Interviewer: The target is Single-stranded DNA binding protein Ssb-like OB fold domain-containing protein: MKISELKPGTGNATIELAEVTAIEEPRDVLTRFGKKTRVANATIKDESGEITLSLWGDDINRIAIGDKIKIENGWVSEFRGSPQISAGKYGKITKVE

The starting antibody Fv, numbered sequentially along its heavy (H:) and light (L:) chains, is: VH: QVQLVQSGAEVKKPGSSVKVSCKASGGNFRNYEMSWVRQAPGQGLEWMGGIILIIRIINYAQKFQGRVTITADESTSTAYMELSSLRSEDTAVYYCARVSINPEEPGEFVWGKGTTVTVSS VL: QSVLTQPPSVSAAPGQKVTISCSGSSSKIDLRDFSWYQQLPGTAPKLLIYDNNERFSGIPDRFSGSKSGTSATLGITGLQTGDEADYYCGTDDRTPPNAEVFGGGTKLTVL

Predicted complex (target, then binder):
């Protein structure tokens, strides 16, 4: 799918190729019940547009600005009308090339 | 003390919408996950969605996608859940629940007392 | 339909032990962490156990949890009449989709 085709509520979303253009400073957060993890919001783009990608846990360490990535089984959510995507627990972000 | 104050009971007709509020006291509102869970009479718990302001995420359960809208007003420390196109099976108690996601704060998991929504013609 | 299956009811005498099971049927369930909630009559739910076996703050150690594969178990020892409630299992996943999935609930009667 192209980024412009992603709508909130899309499950099993696939982005074949996107470039990471920005990554915000990671934040330490607790899970719902007190286990510690980290989150960082990234911006990714393809020829159709941009979307926010939520990076969780170890993905923050693996993904850098300039990387080309593929997303499989992603989930499209929203914040104040703006779509965003995450791989979630069961999705996968892989570097391309 | 953290408390969640929900709006009062509502009676609605099929096809209309309802907007339930949940006002939080204490703590920094941005640092919380606010979730919405409903419970139909004699039934179990059903998660609807949640909002986490500090990391800018709103998630909806797939069942409610397209019908539910979750918003928050930081200036009043209030979260809202709006459910549209109401049907009789939407008759339920609607709970908000709050937990801090800030590692520097004590972990508290707090539920509101619920808002009864009755959908009948 | 609940993805997580619980017995509809269990009962035991004061001072005894009970266990409440929670079984997943989806292949994704065996990768999830389980939580347990207590709902006393006429009240909102209360978190007891998270991450399969961690007690939430203020929960006495007579409440315990465990996980094996796609199944979770809540154990309650030293039963008190105040333990009479509905008990729900759930999966704890902050990330979408289906971040929270609840079982159908188990009514505990203390006789």

Designer: All structures and binding changes here come from computer predictions, not measurements.

Interviewer: The first trial changes L:Arg32 to Asn in CDR-L1 and L:Pro96 to Ile in CDR-L3. What happens?

Designer: The modelled interaction gets stronger, making this the current lead. Proline only grazes the target's Trp75, whereas isoleucine rests against it, plausibly a better nonpolar match for the ring. L:Asn32 largely gives up arginine's contact with target Tyr90, while L:Asp30 gains a salt bridge to target Lys89.

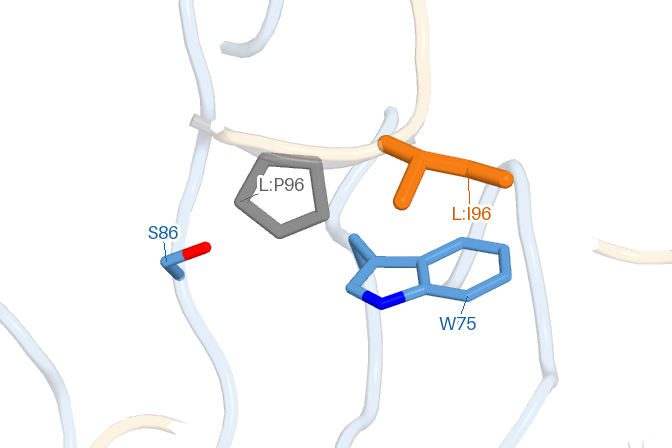
L:Pro96 to Ile beside target Trp75 and Ser86, with the old side chain gray, the new one orange and target residues blue. Here and below, any dashes link polar atoms that lie close in one sampled model; the text counts only contacts that most of the models share.

Interviewer: What about H:Phe109 to Met and L:Arg94 to Glu, in the CDR3 loops?

Designer: Predicted binding is about the same, so neither is kept. Methionine lies against the target's Arg32 and Phe33 as phenylalanine does, suggesting that an aromatic ring is optional there. L:Glu94 retains the contact with target Tyr90.

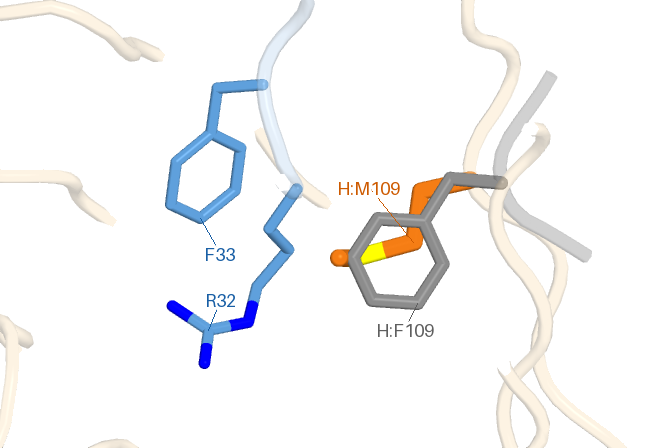
H:Phe109 to Met with target Arg32 and Phe33.

Interviewer: And H:Ser100 to Asn, H:Pro103 to Val, L:Arg94 to Asn and L:Pro97 to Lys, all in those loops?

Designer: The modelled interaction hardly changes, and the lead stays. H:Val103 adds target Lys36 to proline's contacts, L:Asn94 bonds backbone to backbone with target Lys89, and L:Lys97 shifts from target Trp75 to Trp56. H:Asn100 remains peripheral. Losses elsewhere, including H:Asn59's hydrogen bond to Trp75, may offset the gains.

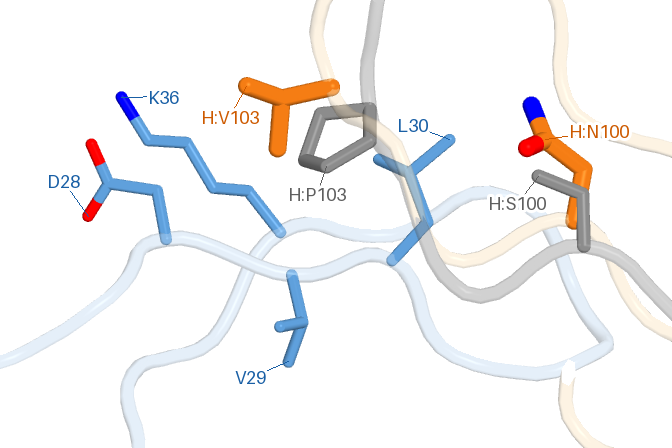
H:Pro103 to Val and H:Ser100 to Asn with target Asp28, Val29, Leu30 and Lys36.

Interviewer: Suppose H:Pro103 to Val is paired with L:Arg94 to Glu?

Designer: Neither is adopted, as predicted binding stays level. Valine again reaches target Lys36, while glutamate only brushes target Tyr90. At target Lys89, a hydrogen bond from L:Asn32 replaces the L:Asp30 salt bridge.

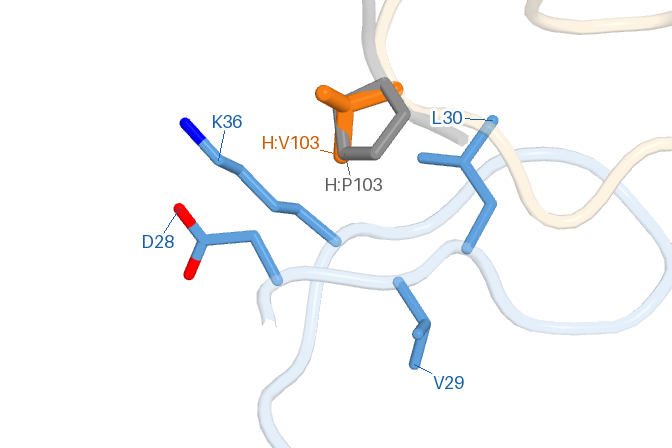
H:Pro103 to Val with target Asp28, Val29, Leu30 and Lys36.

Interviewer: How does H:Arg56 to Met in CDR-H2 fare, together with L:Arg94 to Ala?

Designer: That is expected to be a weaker binder and is dropped. Methionine preserves the contacts with target Phe79 and Gln84 but, being uncharged, loses arginine's salt bridge to Glu24. That seems the likelier cause, since L:Ala94 still touches target Tyr90 and gains a backbone bond to Lys89.

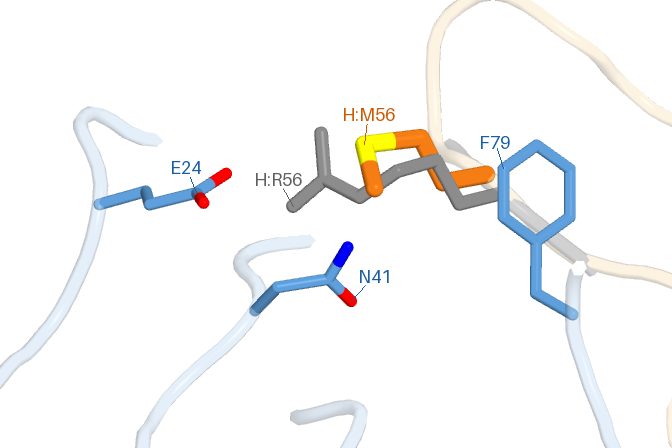
H:Arg56 to Met with target Glu24, Asn41 and Phe79.

Interviewer: Next come H:Ile57 to Met in CDR-H2 and L:Thr95 to Leu in CDR-L3.

Designer: Together they make the modelled interaction stronger and become the current lead. Leucine, larger and greasier than threonine, covers target Gly11 as well as Trp75. Methionine trades firm contact with target Trp56 for several light touches, and H:Tyr60 forms a hydrogen bond to target Glu78. The leucine is a plausible contributor, though neither mutation is tested alone.

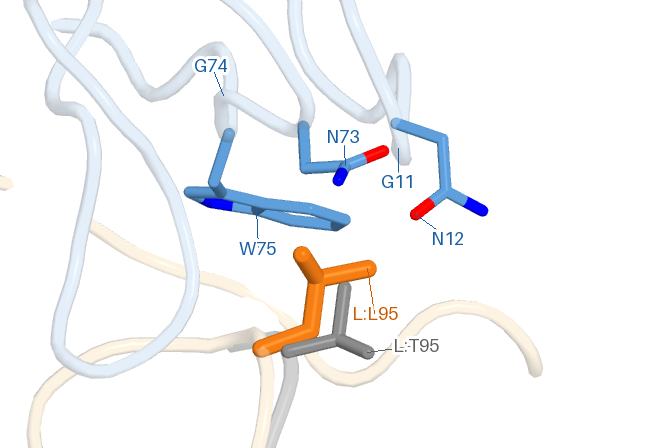
L:Thr95 to Leu with target Gly11, Asn12, Asn73, Gly74 and Trp75.

Interviewer: What follows from H:Asn102 to Gly in CDR-H3 and L:Tyr50 to His in the framework?

Designer: There is no clear change in predicted binding, so the lead stands. Histidine offers another flat ring to the target's Phe33, and H:Asn102 has little to lose, since it only skims target Leu30, as glycine does.

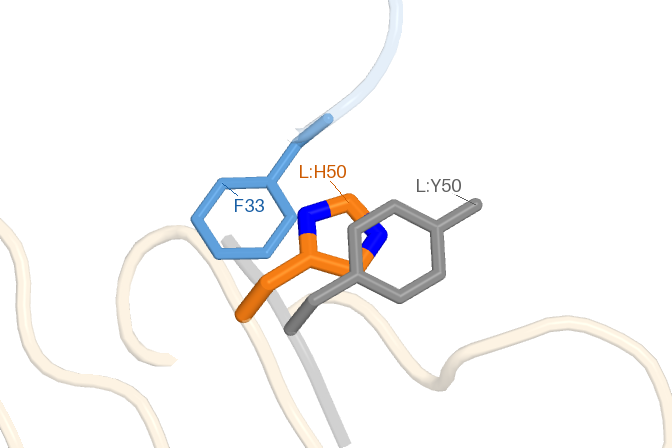
L:Tyr50 to His with target Phe33.

Interviewer: And L:Pro97 to Tyr with L:Asn98 to Ile, neighbours in CDR-L3?

Designer: The modelled interaction gets weaker, and the pair is set aside. L:Asn98's backbone hydrogen bond to target Arg32 disappears. L:Tyr97 makes one instead, but abandons proline's contact with target Trp75. The H:Asn59 bond to Trp75 and the L:Asp30 salt bridge also go, so the cost may lie in a wider rearrangement.

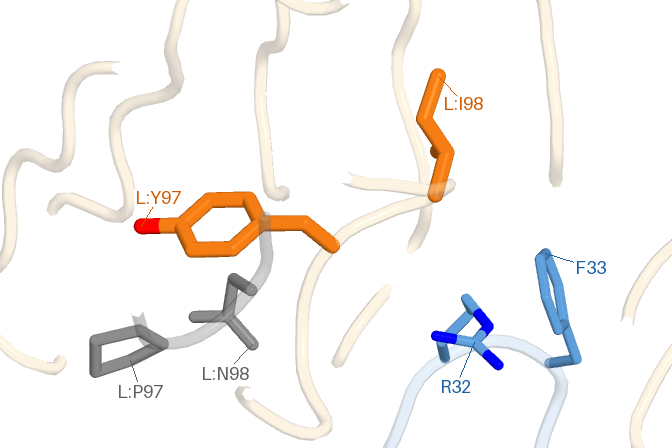
L:Pro97 to Tyr and L:Asn98 to Ile with target Arg32 and Phe33, the old binder laid onto the new pose.

Interviewer: What do H:Ile54 to Val in CDR-H2 and H:Ile101 to Tyr in CDR-H3 do?

Designer: They leave predicted binding much as it is and are not retained. The shorter valine still meets target Arg27. Tyrosine leans on target Leu30 but loses isoleucine's backbone bond to it. H:Asn31 and H:Glu33 bond to that backbone instead, perhaps compensating.

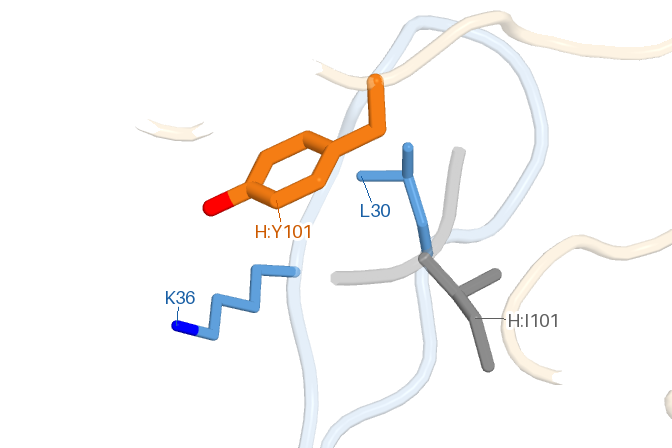
H:Ile101 to Tyr with target Leu30 and Lys36, the old binder laid onto the new pose.

Interviewer: Then H:Ile51 to Asp in CDR-H2, with H:Val99 to Ala in CDR-H3?

Designer: This variant is expected to be a weaker binder, so it is discarded. Alanine still touches target Arg32, aspartate loses only a faint contact with target Phe79, and H:Tyr60's bond to target Glu78 breaks. These changes explain little; a charge replacing a nonpolar residue might unsettle the loop.

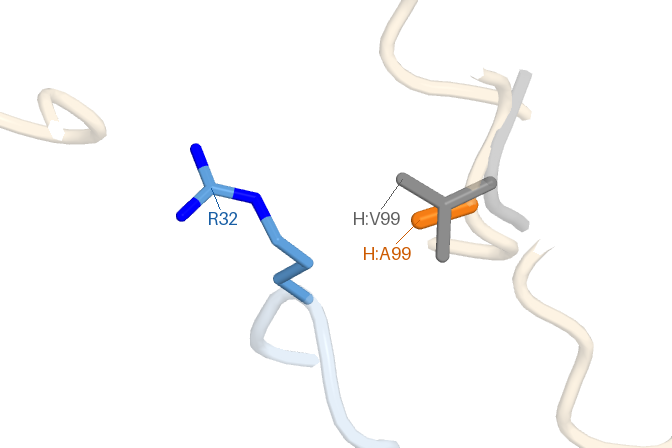
H:Val99 to Ala with target Arg32.

Interviewer: How about H:Asn59 to Tyr in CDR-H2, plus L:Asn32 to Ile, L:Arg94 to Lys and L:Ile96 to Leu?

Designer: The modelled interaction gets much weaker, and the lead is unchanged. H:Tyr59 hydrogen-bonds to target Arg32 instead of Trp75, and L:Leu96 leaves Trp75 for Trp56. L:Lys94 comes off target Tyr90, while L:Ile32 has no stable contact. Loosening the hold on both Trp75 and Tyr90 probably matters, but no single mutation can be blamed.

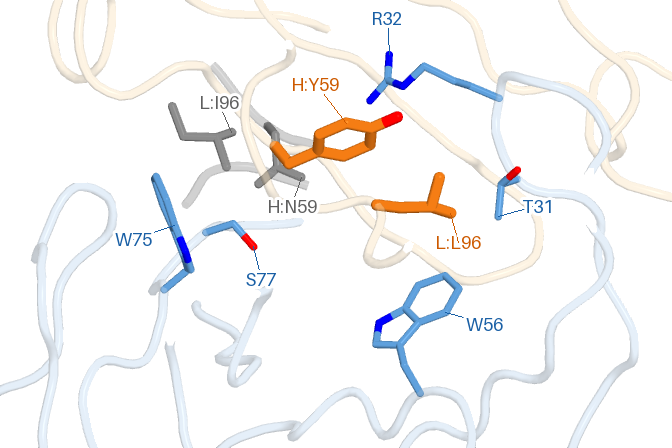
H:Asn59 to Tyr and L:Ile96 to Leu with target Thr31, Arg32, Trp56, Trp75 and Ser77.

Interviewer: And H:Ile101 to Thr, L:Asp33 to Ile in CDR-L1, L:Tyr50 to Phe and L:Ile96 to Leu?

Designer: A much weaker binder is expected, so none is kept. Isoleucine cannot replace L:Asp33's salt bridge to target Lys35, making that mutation a suspect. The other three preserve their contacts with target Leu30, Phe33 and Trp75, respectively. However, both variants with L:Leu96 lose L:Leu95's contact with target Gly11 and H:Asn59's bond to Trp75, so that subtle swap may also hurt.

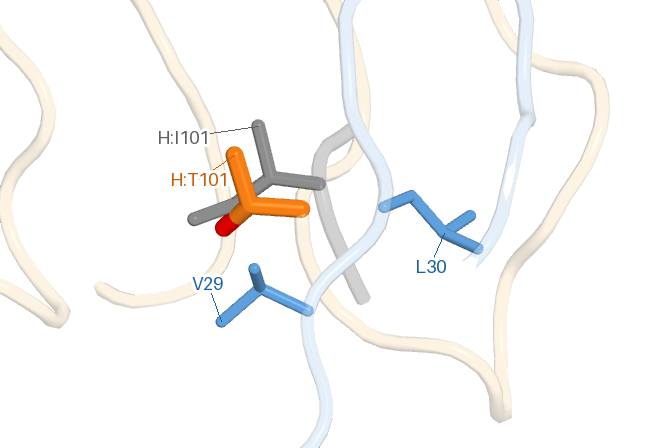
H:Ile101 to Thr with target Val29 and Leu30.

Interviewer: What comes of H:Ile54 to Leu, H:Gly107 to Leu in CDR-H3, L:Arg94 to Asn and L:Pro97 to Tyr?

Designer: This is expected to be a stronger binder and takes over as the current lead. H:Leu107 reaches target Leu30, where glycine has no side chain to offer. L:Tyr97 leaves target Trp75 to lie against Val29, Thr31 and Trp56, and hydrogen-bonds to the Leu30 backbone. L:Asn94 bonds to target Lys89's backbone, and H:Leu54 stays on target Arg27. The same tyrosine sits differently alongside L:Ile98, so its value likely depends on its neighbours.

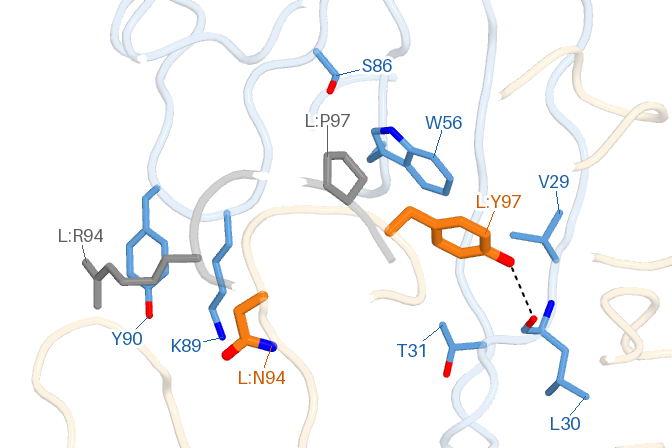
L:Pro97 to Tyr and L:Arg94 to Asn with target Val29, Leu30, Thr31, Trp56, Ser86, Lys89 and Tyr90.

Interviewer: Now H:Ser35 to Asn in CDR-H1, H:Leu54 to Ala, L:Asp30 to Gly and L:Glu100 to Arg in CDR-L3?

Designer: The modelled interaction becomes far weaker, and all are dropped. L:Glu100's salt bridge to target Arg32 gives way to two positive charges side by side, which probably repel. H:Asn35 loses serine's hydrogen bond to that same arginine. L:Gly30 forfeits the salt bridge to target Lys89, and H:Ala54 exchanges packing on target Arg27 for a backbone bond.

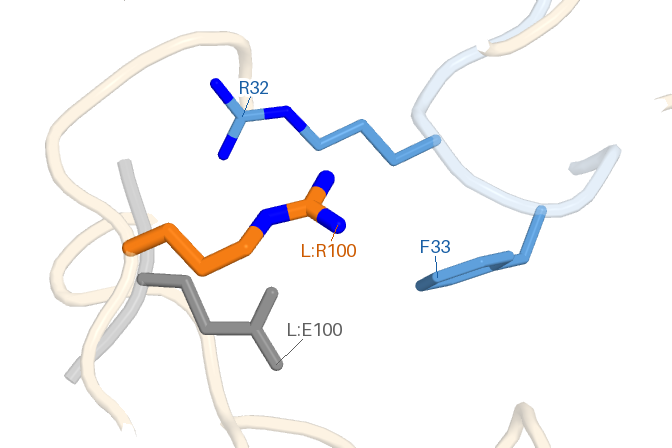
L:Glu100 to Arg with target Arg32 and Phe33, the old binder laid onto the new pose.

Interviewer: What about H:Glu33 to Asp in CDR-H1 and H:Val99 to Ser, with L:Asp92 to Glu and L:Asn98 to Phe in CDR-L3?

Designer: The modelled interaction gets stronger, giving a new current lead. The longer L:Glu92 still touches target Phe33 and takes over the Lys89 salt bridge from L:Asp30. L:Phe98 brings a ring against target Trp56 while keeping a backbone bond to Arg32, which isoleucine there loses. H:Asp33 retains the salt bridge to Arg32, and H:Ser99 stays against it. Extra reach and aromatic packing may share the credit.

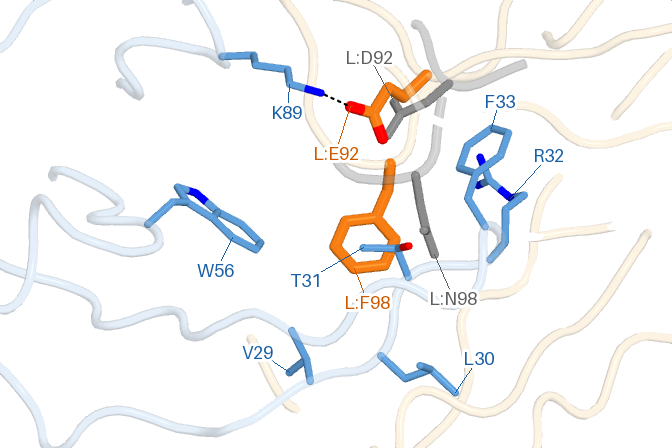
L:Asn98 to Phe and L:Asp92 to Glu with target Val29, Leu30, Thr31, Arg32, Phe33, Trp56 and Lys89.

Interviewer: And L:Leu95 to Pro with L:Ala99 to Val, both in CDR-L3?

Designer: They are expected to give a weaker binder, so the lead holds. Proline keeps touching target Trp75 and gains a backbone bond to Lys89, but L:Asn94 loses its own. Valine, like alanine, hardly engages the target. H:Asn59's bond to Trp75 and L:Asp51's salt bridge to target Lys35 vanish, perhaps because the rigid proline reshapes the loop.

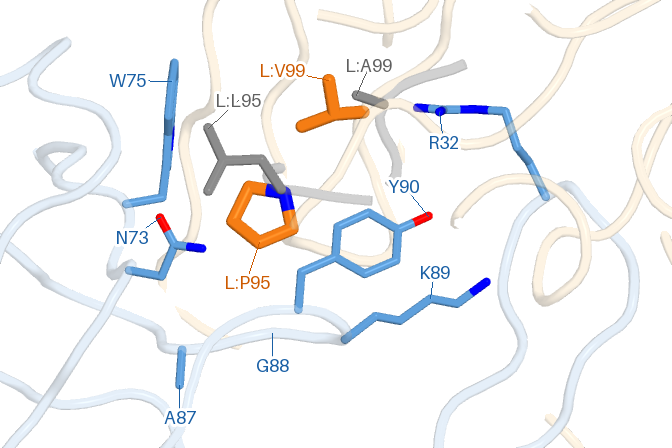
L:Leu95 to Pro and L:Ala99 to Val with target Arg32, Asn73, Trp75, Ala87, Gly88, Lys89 and Tyr90.

Interviewer: What happens with H:Pro103 to Val and L:Asp30 to Glu?

Designer: Predicted binding barely moves, and neither is carried forward. Valine adds contact with target Leu30 but loses the backbone bond to Lys36. Glutamate turns a glancing contact with target Tyr90 into a backbone hydrogen bond.

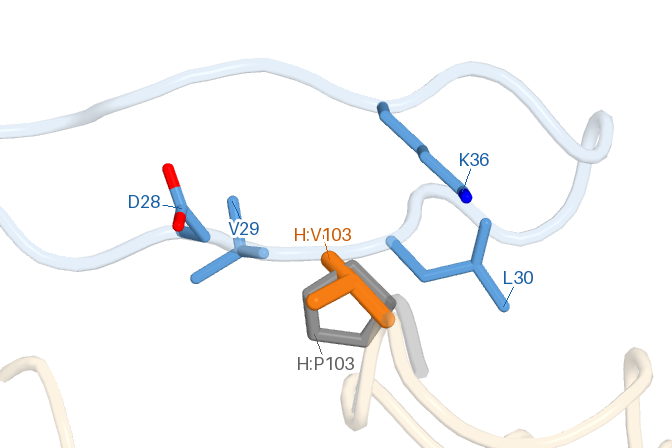
H:Pro103 to Val with target Asp28, Val29, Leu30 and Lys36.

Interviewer: Which design is best overall?

Designer: The lead from trial 15, which also carries the mutations from trials 1, 6 and 13. It is expected to be a much stronger binder than the start, with a confidently predicted interface: VH: QVQLVQSGAEVKKPGSSVKVSCKASGGNFRNYDMSWVRQAPGQGLEWMGGIILLIRMINYAQKFQGRVTITADESTSTAYMELSSLRSEDTAVYYCARSSINPEEPLEFVWGKGTTVTVSS VL: QSVLTQPPSVSAAPGQKVTISCSGSSSKIDLNDFSWYQQLPGTAPKLLIYDNNERFSGIPDRFSGSKSGTSATLGITGLQTGDEADYYCGTEDNLIYFAEVFGGGTKLTVL

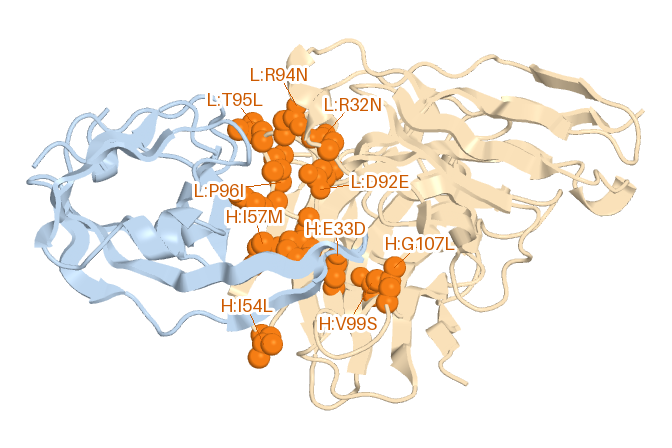
The whole final complex, with the target pale blue, the binder pale orange and side chains that differ from the start as orange spheres.

Interviewer: So what does this target want from a binder?

Designer: The predictions favor acidic and polar partners for its exposed positive charges: H:Asp33 and H:Ser35 at Arg32, L:Asp33 and L:Asp51 at Lys35, and L:Glu92 at Lys89. Its Glu24 is matched by the positive H:Arg56.

They also favor nonpolar cover: L:Leu95 and L:Ile96 on target Trp75, H:Met57 and the rings of L:Tyr97 and L:Phe98 on Trp56, H:Leu107 on Leu30, and a ring at L:50 on Phe33. Backbone bonds from H:Ile101, L:Asn94 and L:Phe98 appear to anchor the loops, while H:103 tolerates proline or valine.

They disfavor a positive charge facing target Arg32, uncharged replacements for H:Arg56 or L:Asp33, and possibly aspartate at H:51, proline at L:95 or leucine at L:96. Since the mutations always come in groups, each preference remains an inference.